Designing a nanobody against a DUF2147 protein from Algimonas

The target is a DUF2147 domain-containing protein from Algimonas. Its binding site combines loops rich in acidic residues with strands bearing hydrophobic and polar side chains.

Target sequence: MKLLVIAFALSAASAPAFASDSVHGLWLTEAGTGTVRVADCGDGTPCGIIETAEIPDGEPATDVNNADPAKRNEPIIGLTMLDGFEQSGDKWKKGRIYNPEDGKSYKSSIQLDDDPGVLKVKGCIAFLCQTQRWTRVEE

Starting nanobody: QVQLVESGGGLVRTGGSLRLSCAASGSIFSPLTFKWYRQAPGLQREWIATITSEGNITYASSVEGRFTGSRENEETVYLYLNNLEPEDTAVYYCEVRVPPFFLRYWGQGTQVTVSS

Predicted starting complex, target first:
Amino acid sequence: MKLLVIAFALSAASAPAFASDSVHGLWLTEAGTGTVRVADCGDGTPCGIIETAEIPDGEPATDVNNADPAKRNEPIIGLTMLDGFEQSGDKWKKGRIYNPEDGKSYKSSIQLDDDPGVLKVKGCIAFLCQTQRWTRVEE
Amino acid sequence: QVQLVESGGGLVRTGGSLRLSCAASGSIFSPLTFKWYRQAPGLQREWIATITSEGNITYASSVEGRFTGSRENEETVYLYLNNLEPEDTAVYYCEVRVPPFFLRYWGQGTQVTVSS
Repeated sequence: MKLLVIAFALSAASAPAFASDSVHGLWLTEAGTGTVRVADCGDGTPCGIIETAEIPDGEPATDVNNADPAKRNEPIIGLTMLDGFEQSGDKWKKGRIYNPEDGKSYKSSIQLDDDPGVLKVKGCIAFLCQTQRWTRVEE
Repeated sequence: QVQLVESGGGLVRTGGSLRLSCAASGSIFSPLTFKWYRQAPGLQREWIATITSEGNITYASSVEGRFTGSRENEETVYLYLNNLEPEDTAVYYCEVRVPPFFLRYWGQGTQVTVSS
């Protein structure tokens, strides 16, 4: 009497790899000098908040170049750097990037790269644009 | 490619004055933000002043009242060093920040030496 051993192959259903396919997250700037947290502004659009920044010894850690004198004592860490975006497919357009280095805002768009660990951040002055590649910080 | 040239350093006696200049070229983005730094031997680089694209100027507390920044035009700034003391001896560097991401470009530095 031959014992038939039926081996059940347990197919471990691979949980789908949770790939971040969102612009949300913590992002290291291209120069590696700061991090920006991108999250919902509360209206379904992304905001970018400065979470860390390299500030040389003696340089102000506050928004001293802001055009509004009442805002010049606010810390750079915690400032809204990115906001005001409108969704266009997988891209966020017509937004704003604020830079405390001159206290000015510039037109911006953001979009994940084909590699979801990279955020393409565009900033424009009139018709001249530059794109940076920010890298996702794993947390 | 942005290039910077600092000039105006030299040897002065205590209580003397110098004018440093920084000229930037090669940027297609304008206007530029300029920063002044200095580095004494064996010390970390110290921020001195920021001159924004709109001409706003901020100073480190260590030099406020003695040093004055100014902007001549979109590509050239000055730093006036007054009442110099031996502890002001350093290589003075200009940094330009190019909008919209404020990429950093450094000059070669200019030596300031203050004798007793």

All structures and outcomes here are computed, not measured. Numbering runs sequentially along each chain and follows no antibody scheme. Every mutation is made in the binder, starting from the best design so far, called the incumbent.

1. Does the nanobody bind better with E54W? Yes, far better, by prediction. In CDR2, E54 forms a salt bridge with target K104. Tryptophan gives that up but still rests against K104, spreads over target N65, N66 and A67, and hydrogen-bonds to the backbone of target D102. Binder N56 also gains a hydrogen bond to target N65. Broad coverage of these loops seems worth more than the charge pair. E54W is kept.

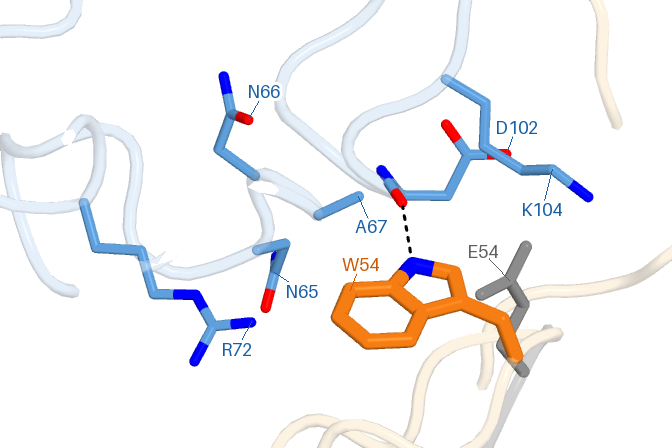
E54W beside target N65, A67, D102 and K104, with the old side chain gray, the new one orange and target residues blue. Throughout, dashed lines are the polar contacts of just the one model drawn; the text goes by what most predictions agree on, which may be fewer bonds.

2. How does the F101Q variant compare with the incumbent? Its predicted affinity falls short. In CDR3, F101 lies across target strand residues I97, V121, K122, G123, Q130 and Q132. Glutamine hydrogen-bonds to V121, Q130 and Q132 but packs against only the last two. The new bonds apparently cannot replace the hydrophobic surface buried by the ring, and F101 stays.

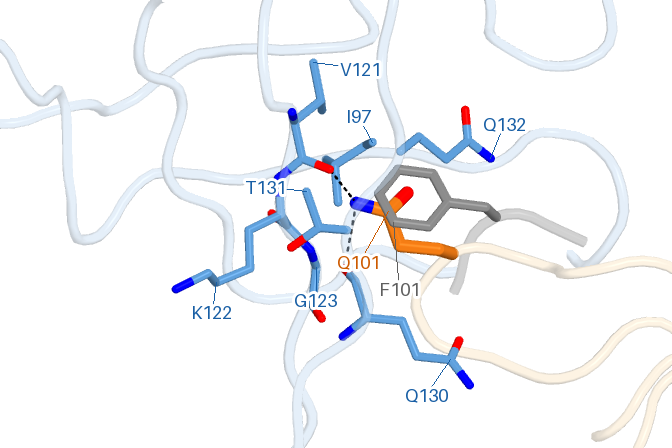
F101Q with target I97, V121, G123, Q130 and Q132.

3. Does N56R make the binder less effective? No, it is predicted to be more effective. This CDR2 position keeps its hydrogen bond to the backbone of target V64 and trades another, to target N65, for packing against N65 and target R72. The longer side chain's contact presumably outweighs the cost of bringing two positive charges together. N56R is carried forward.

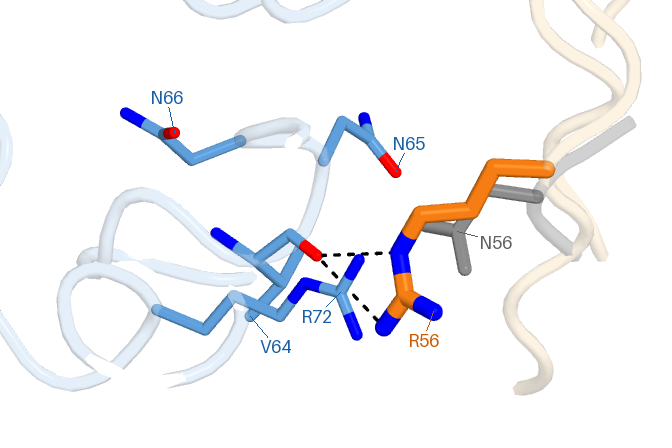
N56R with target V64, N65 and R72.

4. Is the T33I variant a tighter or a looser binder? Neither: its modelled affinity is about the incumbent's. T33, in CDR1, only grazes target E101 and D102, whereas isoleucine packs against both. Binder S53 gains a backbone hydrogen bond to D102, but binder R97 loses its packing on E101. These changes may offset each other, and the variant is set aside.

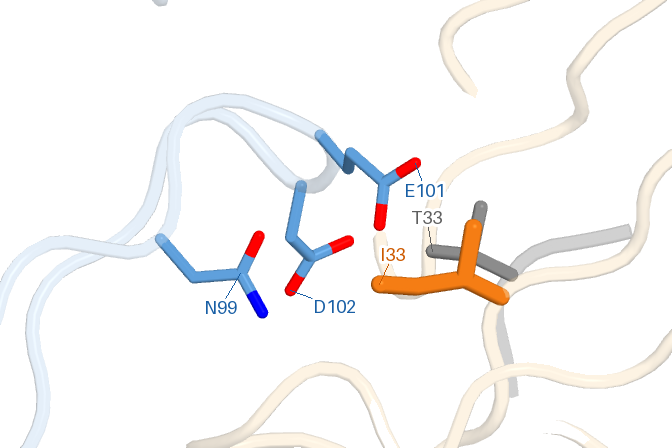
T33I with target N99, E101 and D102.

5. Does binding improve with I57V and F102S together? Yes, it is predicted to. Position 57, in CDR2, has no lasting target contact before or after. In CDR3, F102 leans on target N99, E101, D102 and Y106, while serine simply hydrogen-bonds to N99. Binder P99 and P100 gain backbone hydrogen bonds to target Q130 and N99, respectively. A small residue may let the loop settle, though neither mutation is tested alone. Both are kept.

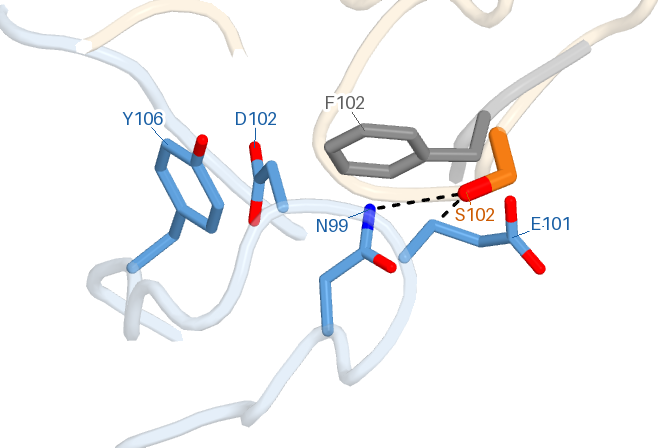
F102S with target N99, E101, D102 and Y106.

6. How does a variant with S53A, R97K and F101S compare? It falls far below the incumbent in predicted affinity. Beforehand, S53 in CDR2 brushes target K104, R97 in CDR3 forms a salt bridge with target E101, and F101 covers the strands. The variant cannot be placed reliably on the target, so its contacts are unknown. Losing the ring is a plausible cause, given F101Q, but the three effects cannot be separated. None is kept.

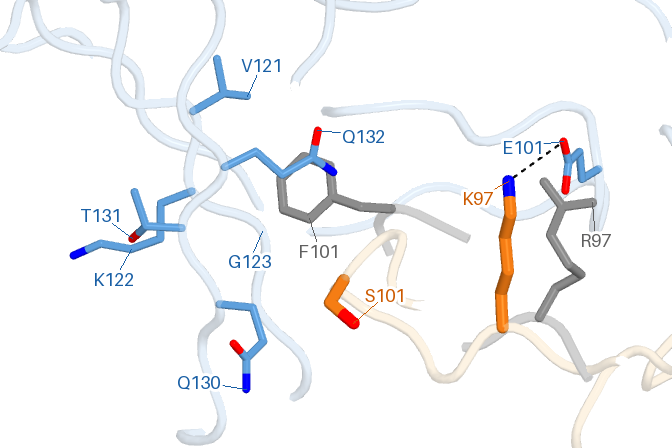
F101S and R97K with target E101, V121, G123, Q130 and Q132.

7. Does P31A weaken binding? No, predicted binding is about the same. This CDR1 proline rests on target I125, while alanine leaves it and only skims target D102 and Y106. Binder P100 also loses its packing on I125. Those contacts appear dispensable, but without a gain the incumbent stands.

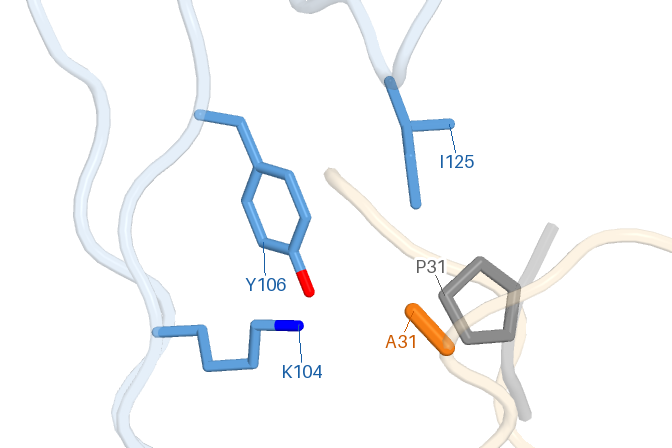
P31A with target K104, Y106 and I125.

8. Is the P100G variant tighter or looser? It is predicted to be looser. In CDR3, P100 fits against target Y106, G123, I125 and Q130, and its backbone hydrogen-bonds to target N99. Glycine makes only glancing contact, the nanobody shifts, and binder P99 and F101 lose contacts too. Proline probably supplies both packing and loop shape, and it stays.

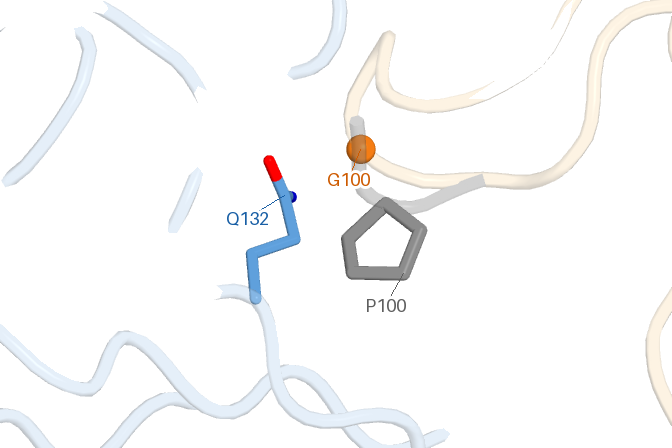
P100G near target Q132, with the old binder superimposed on the new pose.

9. Does the nanobody bind better with S53A, R56N and S102F? No, predicted binding is far worse. A53 has no stable contact, and N56 loses arginine's packing and its hydrogen bond to target V64. F102 replaces the hydrogen bond to target N99 with packing on target N99, E101 and D102. Two of these mutations undo earlier accepted ones, which may explain the drop, though their shares are unknown. All three are discarded.

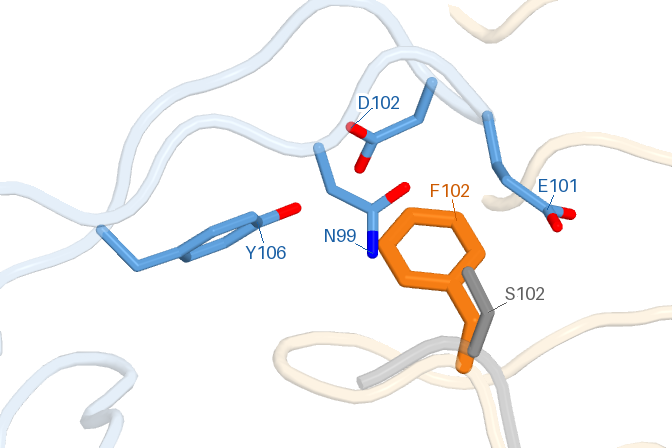
S102F with target N99, E101, D102 and Y106.

10. How does R97Y measure up to the incumbent? Its computed affinity is lower. Tyrosine packs against target N99, E101 and D102 but cannot reproduce arginine's salt bridge to E101. Although binder T33 and S53 gain hydrogen bonds to D102, this acidic loop seems to prefer a positive charge at binder position 97. Arginine stays.

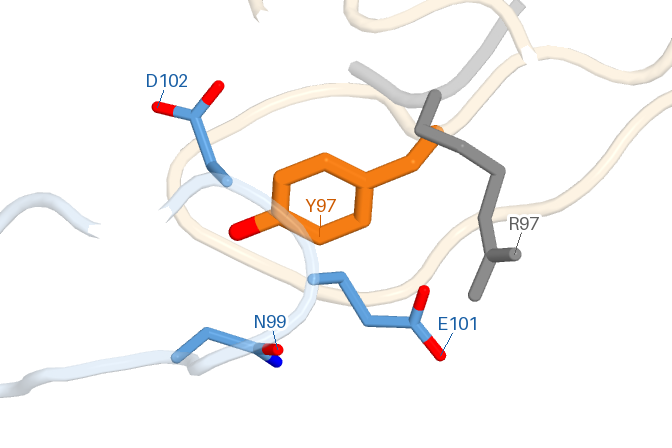
R97Y with target N99, E101 and D102.

11. Does S102R make the binder less effective? Yes, much less, by prediction. Arginine exchanges serine's hydrogen bond to target N99 for a salt bridge with target E101. Meanwhile, binder P99 loses its backbone bond to target Q130, and binder Y37 stops packing on target E59. Bulk here probably unsettles the surrounding fit, however attractive the charge. S102 is retained.

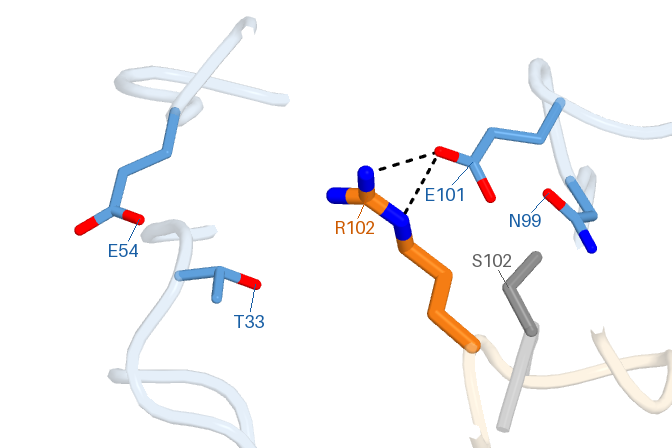
S102R with the target's T33, E54, N99 and E101.

12. Does T58Y give a tighter or a looser binder? The prediction is a far looser one. Framework residue T58 lightly touches target V64 and N65. Tyrosine packs against V64, but binder T52 loses its packing on target D102, and binder W54 loses its hydrogen bond to that residue's backbone. The large ring may dislodge CDR2, and the mutation is dropped.

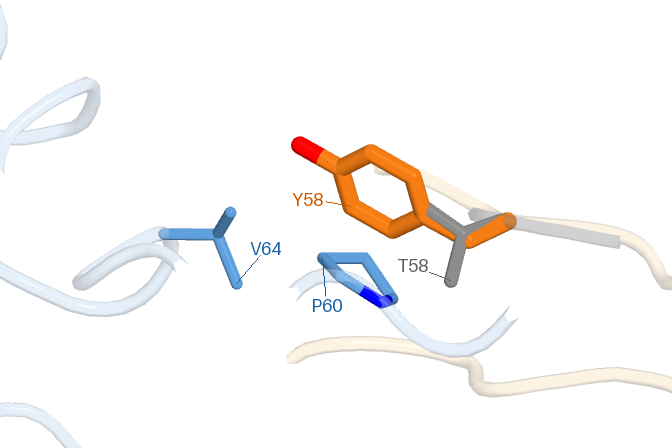
T58Y near target P60 and V64, with the old binder superimposed on the new pose.

13. Is binding better with R56N, P100F and L103Q? No, it is computed to be far worse. N56 again loses the hydrogen bond to target V64. F100 packs on target I97, Y106 and G123, but its backbone bonds to target Q132 instead of N99, and binder P99 loses its bond to target Q130. Position 103, in CDR3, goes from faint contact to none that lasts. No single mutation can be blamed, and the incumbent remains.

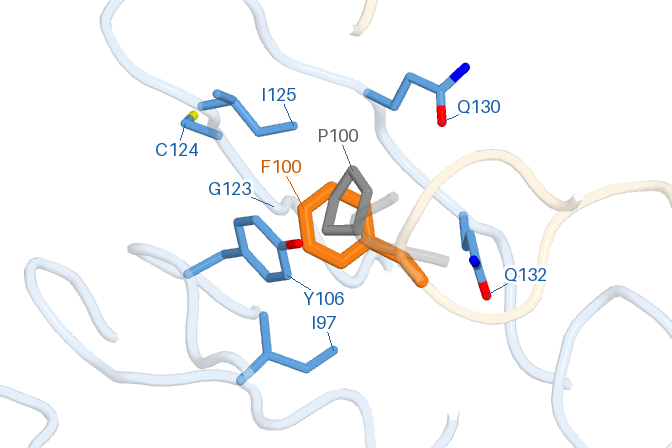
P100F with target I97, Y106, G123, Q130 and Q132.

14. How does the F29L variant compare? It closely matches the incumbent's predicted affinity. Both side chains at this CDR1 position lie against target L128, suggesting that the contact needs no aromatic ring. F29 stays.

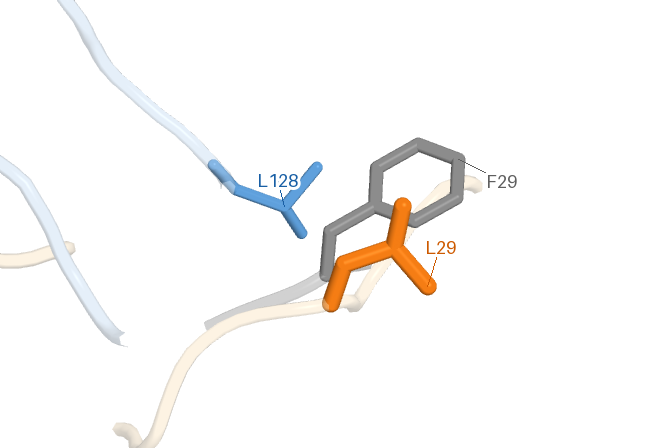
F29L with target L128.

15. Do P31A, T33I and R104S together make the binder less effective? No, they are predicted to make it more effective. This time A31 preserves the contact with target I125. I33 packs against target E101 and D102, and binder S53 gains backbone and side-chain hydrogen bonds to D102. Position 104, in CDR3, has no persistent target contact either way. P31A and T33I each changed little alone, so the gain may come from the combination or from R104S; the contacts do not settle which. All three are kept.

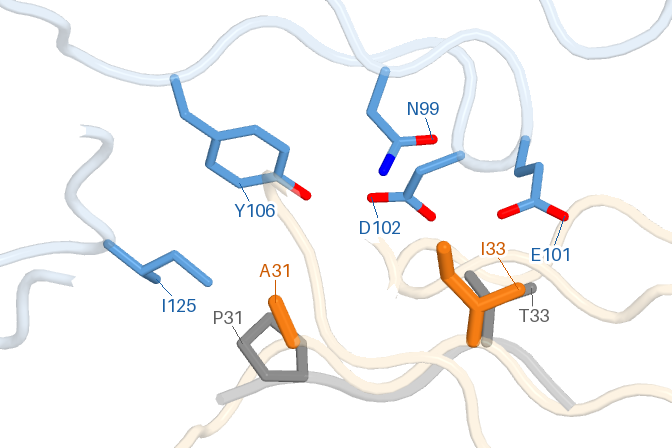
T33I and P31A with target E101, D102, Y106 and I125.

16. Is the P99Y variant tighter or looser than the incumbent? Looser, as modelled. P99, in CDR3, sits against target Y106 and I125 and makes a backbone hydrogen bond to target Q130. Tyrosine instead reaches target I97, G123, Q130 and Q132, but the nanobody shifts, and binder P100 loses its bond to target N99 and its packing on Y106 and G123. The new contacts seem to come at the expense of the loop's fit. P99 is retained.

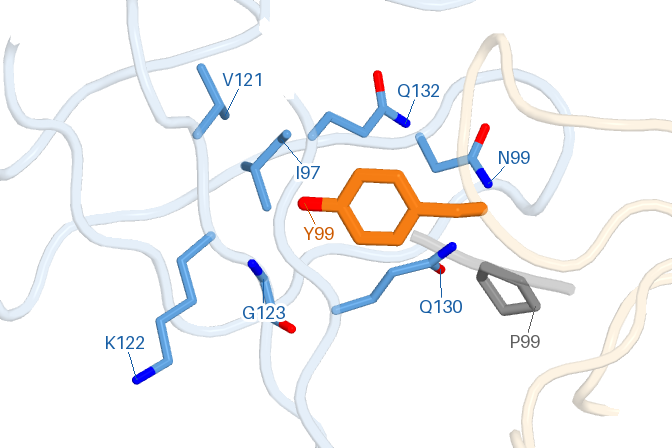
P99Y with target I97, N99, G123, Q130 and Q132.

The best design overall is variant 15, which carries P31A, T33I, E54W, N56R, I57V, F102S and R104S. It is predicted to bind far better than the starting nanobody, and its interface is modelled with confidence.

Final nanobody: QVQLVESGGGLVRTGGSLRLSCAASGSIFSALIFKWYRQAPGLQREWIATITSWGRVTYASSVEGRFTGSRENEETVYLYLNNLEPEDTAVYYCEVRVPPFSLSYWGQGTQVTVSS

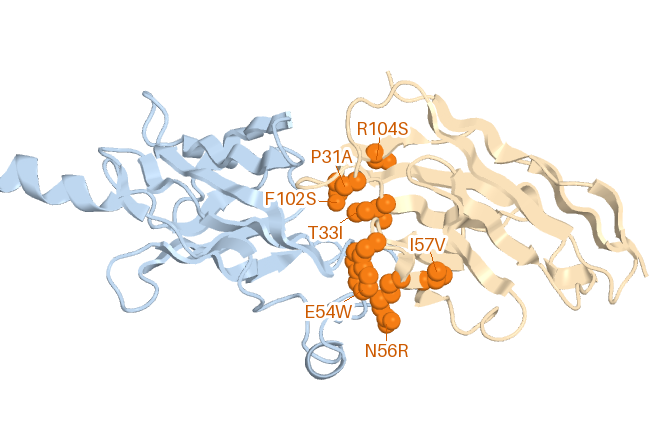
The final complex, with the target pale blue, the binder pale orange and side chains that differ from the start as orange spheres.

Against the target's strands, the predictions favor a CDR3 with prolines at 99 and 100 and a large hydrophobic ring at 101, together covering target I97, Y106, V121, G123 and I125. Beside them, binder position 102 appears to suit a small polar residue that hydrogen-bonds to target N99.

Against the target's loops, they favor tryptophan at binder position 54, spanning target A67 and K104, arginine at 56 beside target V64 and N65, and arginine at 97 paired with target E101. Binder K35, Y37 and W47 also engage target E59, though no variant tests them. CDR1 is more tolerant, accepting modest hydrophobic replacements at 29, 31 and 33.

The predictions argue against bulky residues at binder positions 58 and 102, replacing the prolines at 99 and 100, making 101 polar, or removing the charge at 97. A new salt bridge or extra packing tends not to pay when neighboring residues lose their hydrogen bonds to the target.